Mutating a minibinder against CIAO1

The target was cytosolic iron-sulfur protein assembly protein CIAO1.

Target sequence: MKDSLVLLGRVPGHPDSRCWFLAWNPAGTLLASCGGDRRIRIWGTEGDNWICKSVLSEGHQRTVRKVAWSPCGNYLASASFDATTCIWKKNQDDFECVTTLEGHENEVKSVAWAPSGNLLATCSRDKSVWVWEVDEEDEYECVSVLNSHTQDVKHVVWHPSQEVSADRGPGYSLWG

Starting binder: GTEEILRLMRKAEQVFQPNEKGPLLAAFVAKEKDKDGKIVYNIYIVEVEDLTLEEIKAEIKKN

This is the structural model for those sequences.
Amino acid sequence: MKDSLVLLGRVPGHPDSRCWFLAWNPAGTLLASCGGDRRIRIWGTEGDNWICKSVLSEGHQRTVRKVAWSPCGNYLASASFDATTCIWKKNQDDFECVTTLEGHENEVKSVAWAPSGNLLATCSRDKSVWVWEVDEEDEYECVSVLNSHTQDVKHVVWHPSQEVSADRGPGYSLWG
Amino acid sequence: GTEEILRLMRKAEQVFQPNEKGPLLAAFVAKEKDKDGKIVYNIYIVEVEDLTLEEIKAEIKKN
Repeated sequence: MKDSLVLLGRVPGHPDSRCWFLAWNPAGTLLASCGGDRRIRIWGTEGDNWICKSVLSEGHQRTVRKVAWSPCGNYLASASFDATTCIWKKNQDDFECVTTLEGHENEVKSVAWAPSGNLLATCSRDKSVWVWEVDEEDEYECVSVLNSHTQDVKHVVWHPSQEVSADRGPGYSLWG
Repeated sequence: GTEEILRLMRKAEQVFQPNEKGPLLAAFVAKEKDKDGKIVYNIYIVEVEDLTLEEIKAEIKKN
């Protein structure tokens, strides 16, 4: 096990709050973090050092619980306890909140992009999973609502094959 | 060193990699105390040489 893990960076997370999730972009060059300070931080390299390249503020009113990069790496989705999901469009090192998805009645706990990037799933303490379709103009429409009547939905994932034409809509699974 | 990183990973709730098949990078969050006893959350970014995610999970379960 000697030298199997080499430290590349140790950076502060979210001041005075828990860092709830980390997400690598598809290229593996940027790391997004989110936390109880209602912010998202984007970490990347400058030379051999990991630094905070951007702080995404003003999108959420409560804890950001999870973030997910689109398959192309040009968008980041953030799920928050404020019952919303923000879509951030990446423009070099800058991120702009281009859409706020509303509709859940309680904390949004997870968000995941379909492999195609054309669909997004959100799940919530309100016991539902919502599927959103996005067009080329970054407009989102909820195209399906799947209800779990027995418990909070904490995690959503996409099945690779479901993107093709599943009767149950885009592929997803609920794993507790 | 590797053992110190593994000790920190054992305290972390999750280890994150760019994809499931494990490129050479991993990240995790460590809840630590600074010299004054204040709670801080640090993000660790590490290079993974000869380990898979499954091997890392197995190692962090050791005493």

All structures and binding outcomes here were computed, and none was measured.

The first step introduced F16Y, E32L and E49K into the binder. F16 lay against target F21 and L22, E32 formed a salt bridge with target R10, and E49 paired with the backbone of target S4. The predicted effect was positive, and this variant became the template for further mutations. Y16 and K49 kept the old contacts and K49 added target V6, perhaps helping to offset the lost salt bridge.

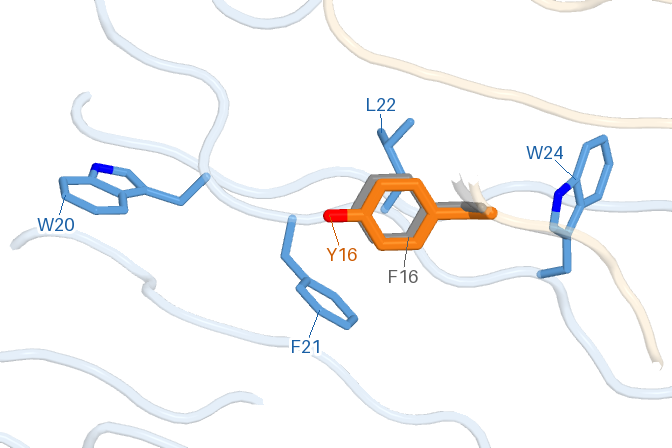
F16Y beside target F21, L22 and W24, with the old side chain gray, the new one orange and target residues blue. These views use one predicted model apiece and draw its polar contacts as dashes; some don't hold up in repeat predictions, and the text doesn't count them.

Step two combined Y41W, I45Y and K57W. Y41 touched target R18, I45 sat on the second strand among target W24, L31 and W50, and K57 had no lasting contact. The variant scored below the template. Neither tryptophan gained a partner, while Y45 lost target L31, suggesting that a ring fitted this hydrophobic patch less well.

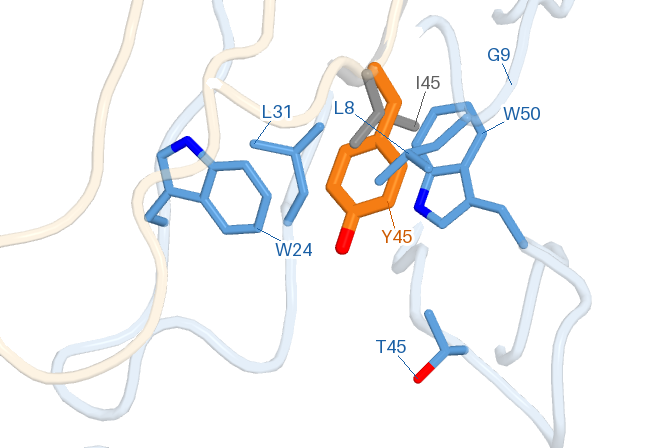
I45Y among target L8, W24, L31 and W50.

Next came Y16K, V29Y and L53V. Y16 rested on target F21 and L22, V29 on target C19 and L22, and L53 lay outside the interface. The set was predicted to be strongly deleterious. K16 kept its contacts, and Y29 added hydrogen bonds to the backbone of target C19 and W20. Tyrosine may nevertheless have been too bulky for this first-strand site.

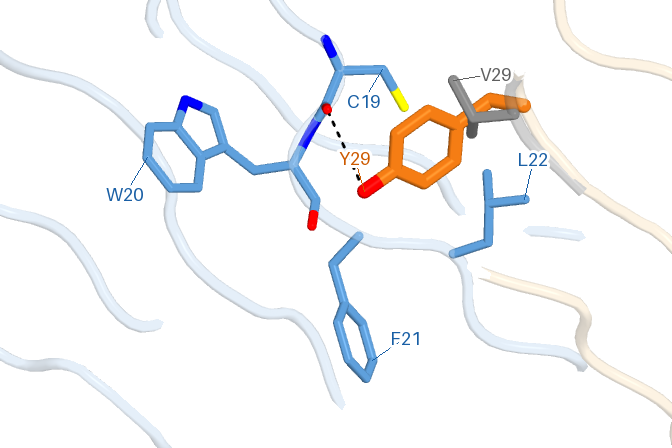
V29Y near target C19, W20 and L22.

Step four made I5A, F28P and E47D. In the first helix, I5 covered target L5, V6 and L7; F28 grazed target L22, and E47 met target V6 and L8. The predicted effect was strongly negative. D47 held its contacts, but A5 reached only target L5. Proline, which lacks a backbone NH, may also have disturbed the first strand.

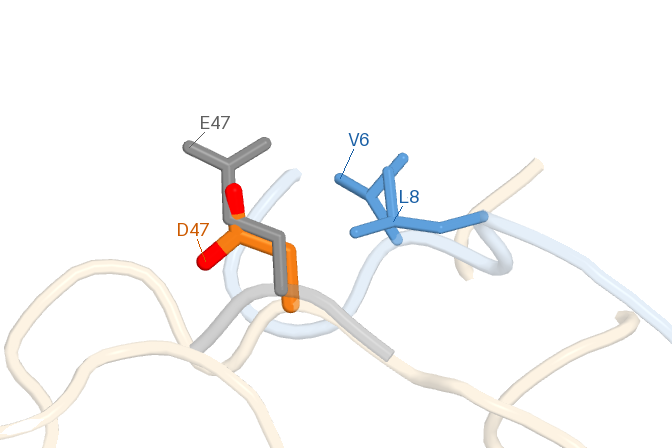
E47D alongside target V6 and L8.

Step five tried Y16K, I45V and L53I, changing the ring on target F21 and L22, the isoleucine on target W24, L31 and W50, and a noncontacting leucine. It scored below the template. K16 retained its partners, whereas the shorter V45 lost target L31, a plausible source of the decline.

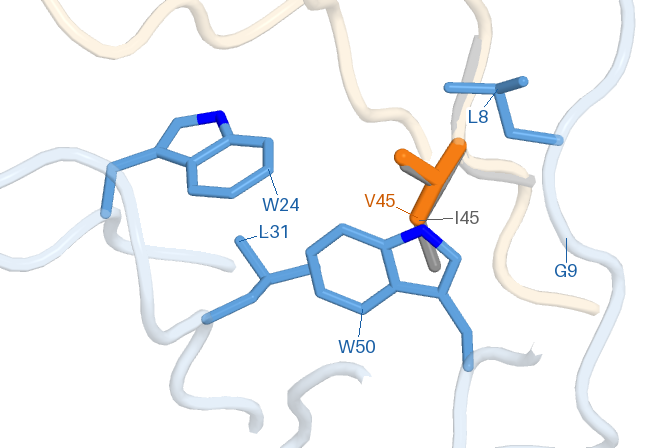
I45V with target W24, L31 and W50.

In step six, the mutations were L25D, V46H and K57R. L25 leaned on target W24 and V46 on target L7, while K57 had no steady partner. The result scored far below the template, and the binder could not be placed reliably. Making two hydrophobic strand contacts polar was the likely cause.

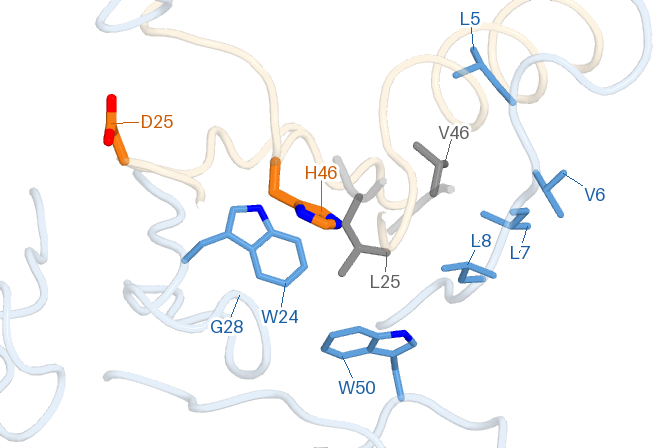
V46H and L25D, overlaid on the template's pose, near target L7 and W24.

Step seven brought Q14P, Q17I and L32E. The loop residues Q14 and Q17 only brushed target F21 and W24, respectively, and L32 made no stable contact. This combination was predicted to be beneficial and became the new template. I17 settled against target W24 and G28, E32 restored the salt bridge to target R10, and binder Y41 and Y44 regained hydrogen bonds to the target. Any of these could have helped, as could P14 stiffening the loop.

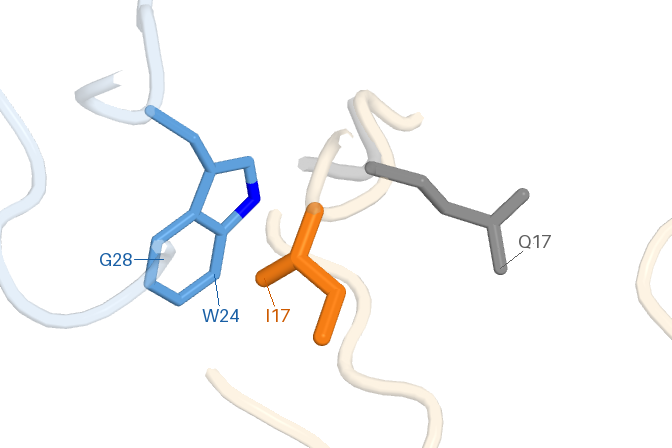
Q17I next to target W24 and G28.

I17K, P18E and N19L followed in the same loop. I17 touched target W24 and G28, P18 touched target P26, and N19 hydrogen-bonded to the backbone of target A27. The predicted effect was neutral, so the template stayed. K17 kept the packing and bonded to the backbone of target P26, possibly balancing the contacts lost at positions 18 and 19.

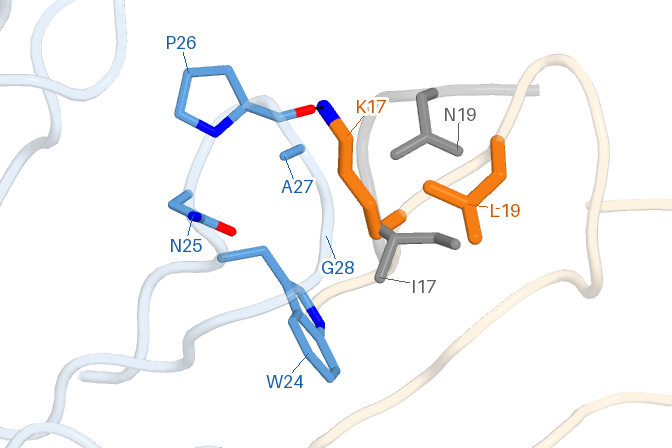
I17K and N19L along target W24 to G28.

Step nine tested Y16F, I17Q and P18Q. By now Y16 only skimmed target W24, while I17 met target W24 and G28, and P18 met target P26. The variant scored level with the template and was not kept. Q18 lost its contact, but Q17 packed like isoleucine and bonded to target P26, again suggesting a tolerant loop.

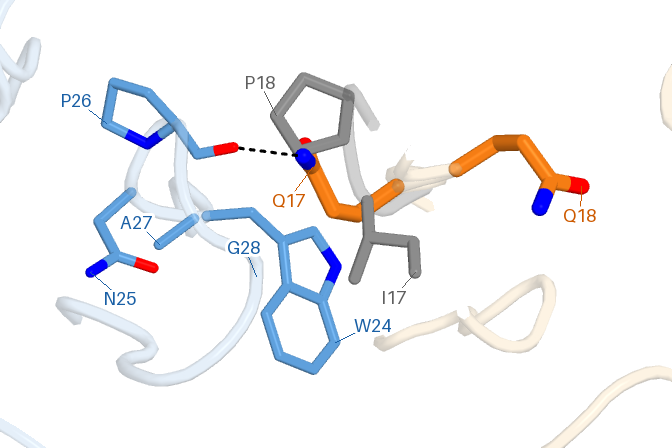
I17Q and P18Q near target W24, P26 and G28.

Step ten combined I17Y, I45N and V46Q. I17 lay on target W24 and G28, I45 on target L8, W24, L31 and W50, and V46 on target L7. The mutations were predicted to be highly deleterious. No dependable binding arrangement emerged, probably because two polar amides were poor substitutes on the strand's hydrophobic stretch.

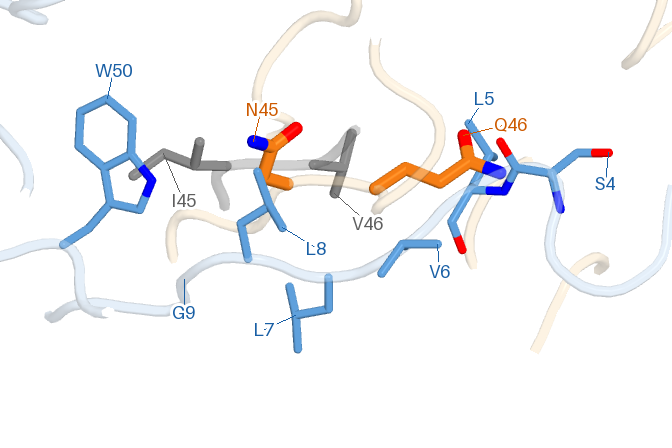
I45N and V46Q, superimposed on the template's pose, near target L7, L8 and W50.

Then came Y16K, A27S and K38M. Y16 grazed target W24, A27 nestled against target W24 and L31, and K38 formed a salt bridge with target D16. The predicted effect was sharply negative. K16 and S27 both hydrogen-bonded to target W24, but the salt bridge vanished and binder V15 lost its hold on target L22 and W24. Those losses, or the cost of burying a hydroxyl, could explain the drop.

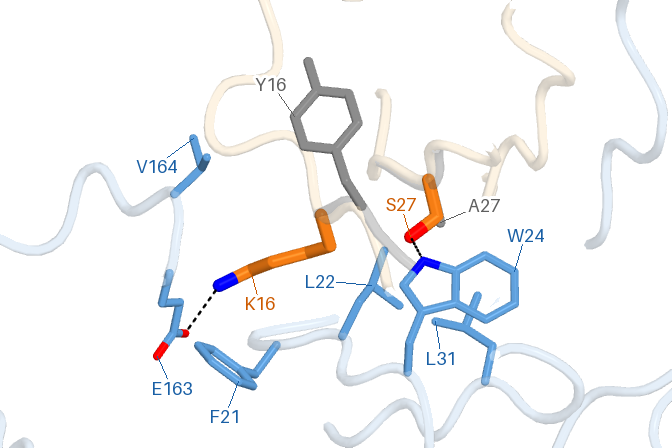
A27S and Y16K among target F21, L22, W24 and L31.

Step twelve introduced A26W, N42Y and I43Y. A26 scarcely reached target W24, N42 touched target R10, and I43 sat among target V11, G13, C19, L22 and W43. This design scored far below the template. Y42 added target V11 and P12, and Y43 hydrogen-bonded to target H14 and S33, yet binder M9 and V15 lost contacts. Three larger side chains may have strained the fit.

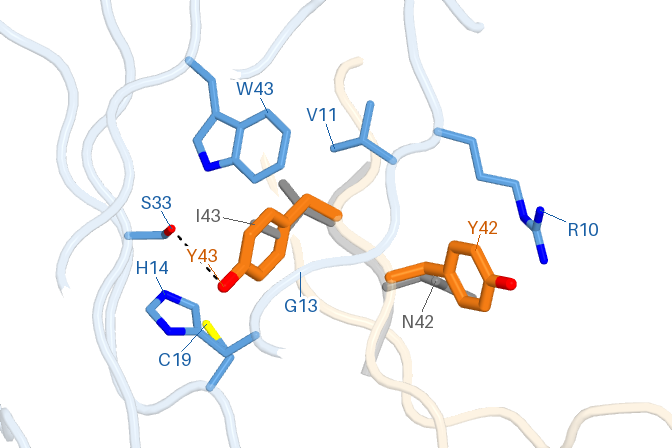
I43Y and N42Y with target R10, V11, H14, S33 and W43.

Step thirteen made L6N, E32D and I45S. L6 rested on target L5, E32 paired with target R10, and I45 filled the patch around target W24, L31 and W50. The predicted effect was strongly negative. The binder adopted a different pose, with N6 off the target, D32 hardly reaching target R10, and S45 packing only against target L8. Losing the isoleucine anchor may have let the strand slip.

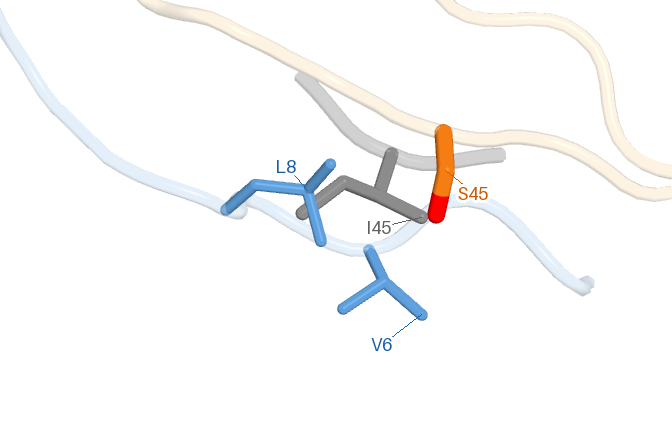
I45S near target V6 and L8, with the old binder overlaid on the new pose.

T2D, I17V and N42V came next. T2 hydrogen-bonded to the backbone of target M1, D3, S4 and L5; I17 touched target W24 and G28, and N42 target R10. The set was predicted to be neutral, leaving the template unchanged. Both valines preserved the packing, and D2 kept most of the hydrogen bonds, apparently enough despite the like charge of nearby target D3.

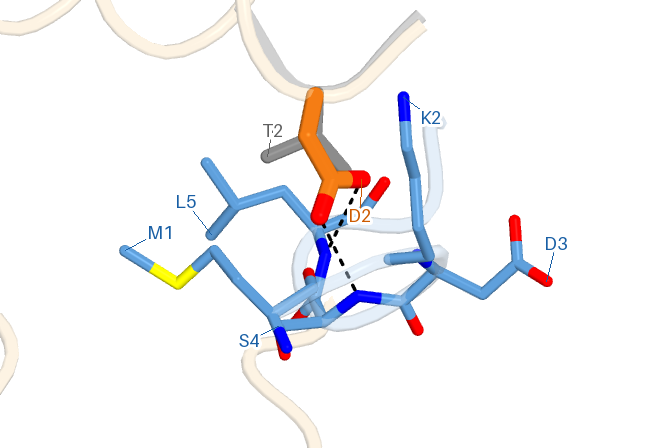
T2D beside target M1 to L5.

Step fifteen tried I17V, N19V and E47R. I17 contacted target W24 and G28, N19 bonded to target A27, and E47 ran along target V6 and L8. The variant scored below the template. R47 kept its contacts, but V19 lost the hydrogen bond, V17 only brushed target W24, and binder V15 lost contacts too. Since I17V had been tolerated in step fourteen, the other mutations were likelier causes.

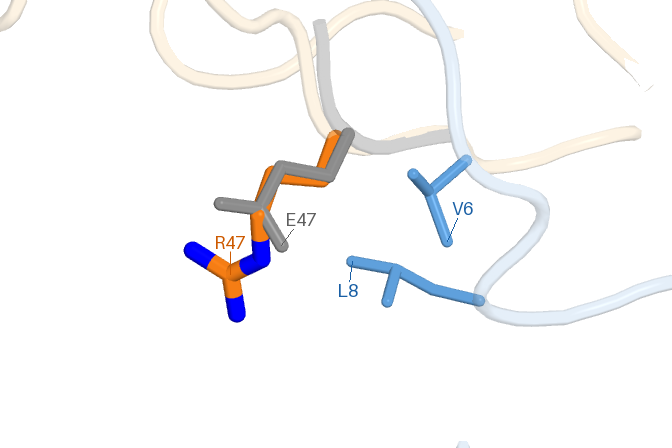
E47R beside target V6 and L8.

In step sixteen, V15I, V48E and E59Q changed residues lying on target L22 and W24, target L5, and target M1, respectively. They were predicted to be strongly deleterious. I15 added target A23, Q59 kept its contact, and E48 hydrogen-bonded to target S4. The likeliest problem was a charge placed against hydrophobic target L5, which also lost its contact with binder M9.

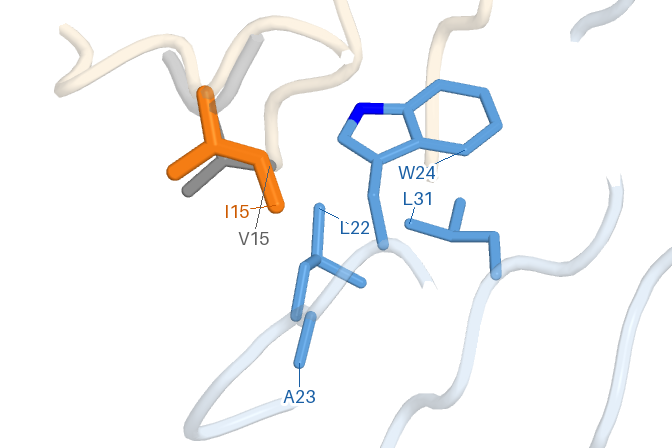
V15I with target L22, A23 and W24.

Step seventeen combined M9E, E32N and E47D. M9 touched target L5, E32 paired with target R10, and E47 met target V6 and L8. The design scored far below the template. D47 kept its contacts, while E9 and N32 had no steady partners, suggesting that lost packing and charge pairing were costly. However, both variants containing E47D fared badly, so it could have contributed.

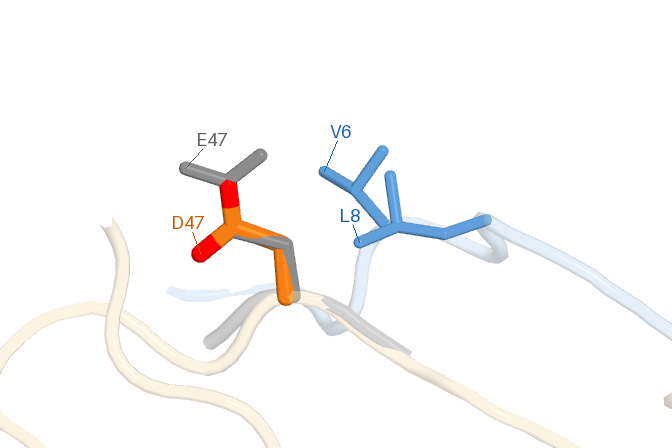
E47D against target V6 and L8.

The best design was the template from step seven, carrying Q14P, F16Y, Q17I and E49K, with E32 restored. It scored far above the start, with a confidently predicted interface.

Final binder: GTEEILRLMRKAEPVYIPNEKGPLLAAFVAKEKDKDGKIVYNIYIVEVKDLTLEEIKAEIKKN

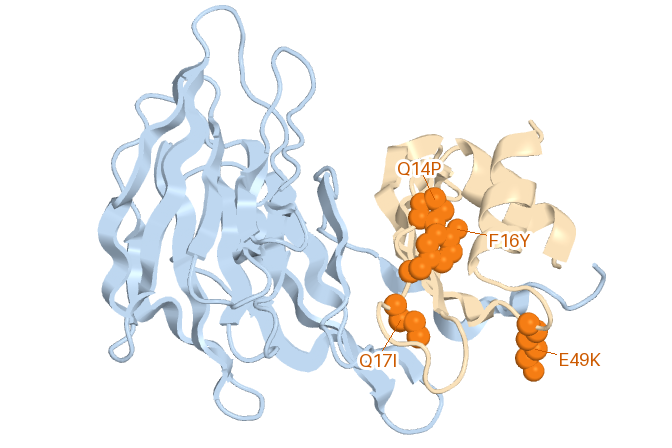
The final complex, with the target pale blue, the binder pale orange and side chains that differ from the start as orange spheres.

Overall, the predictions favored a binder whose residues 41 to 49 paired with the target backbone between S4 and G13, supported by hydrophobic side chains of matching size. These included isoleucines at 43 and 45, valines at 29, 46 and 48, L25 and a small A27 against target W24, and I5, L6 and M9 around target L5. The best design also paired E32 with target R10 and K38 with target D16.

Positions 17 and 18 tolerated varied side chains, though variants that loosened nearby V15 from target L22 and W24 scored lower. Because mutations always came in groups, individual roles remained inferences. The clearest predicted liabilities were polar or charged residues at the hydrophobic helix and strand contacts, and aromatic rings in place of V29, I43 or I45, even when they added hydrogen bonds.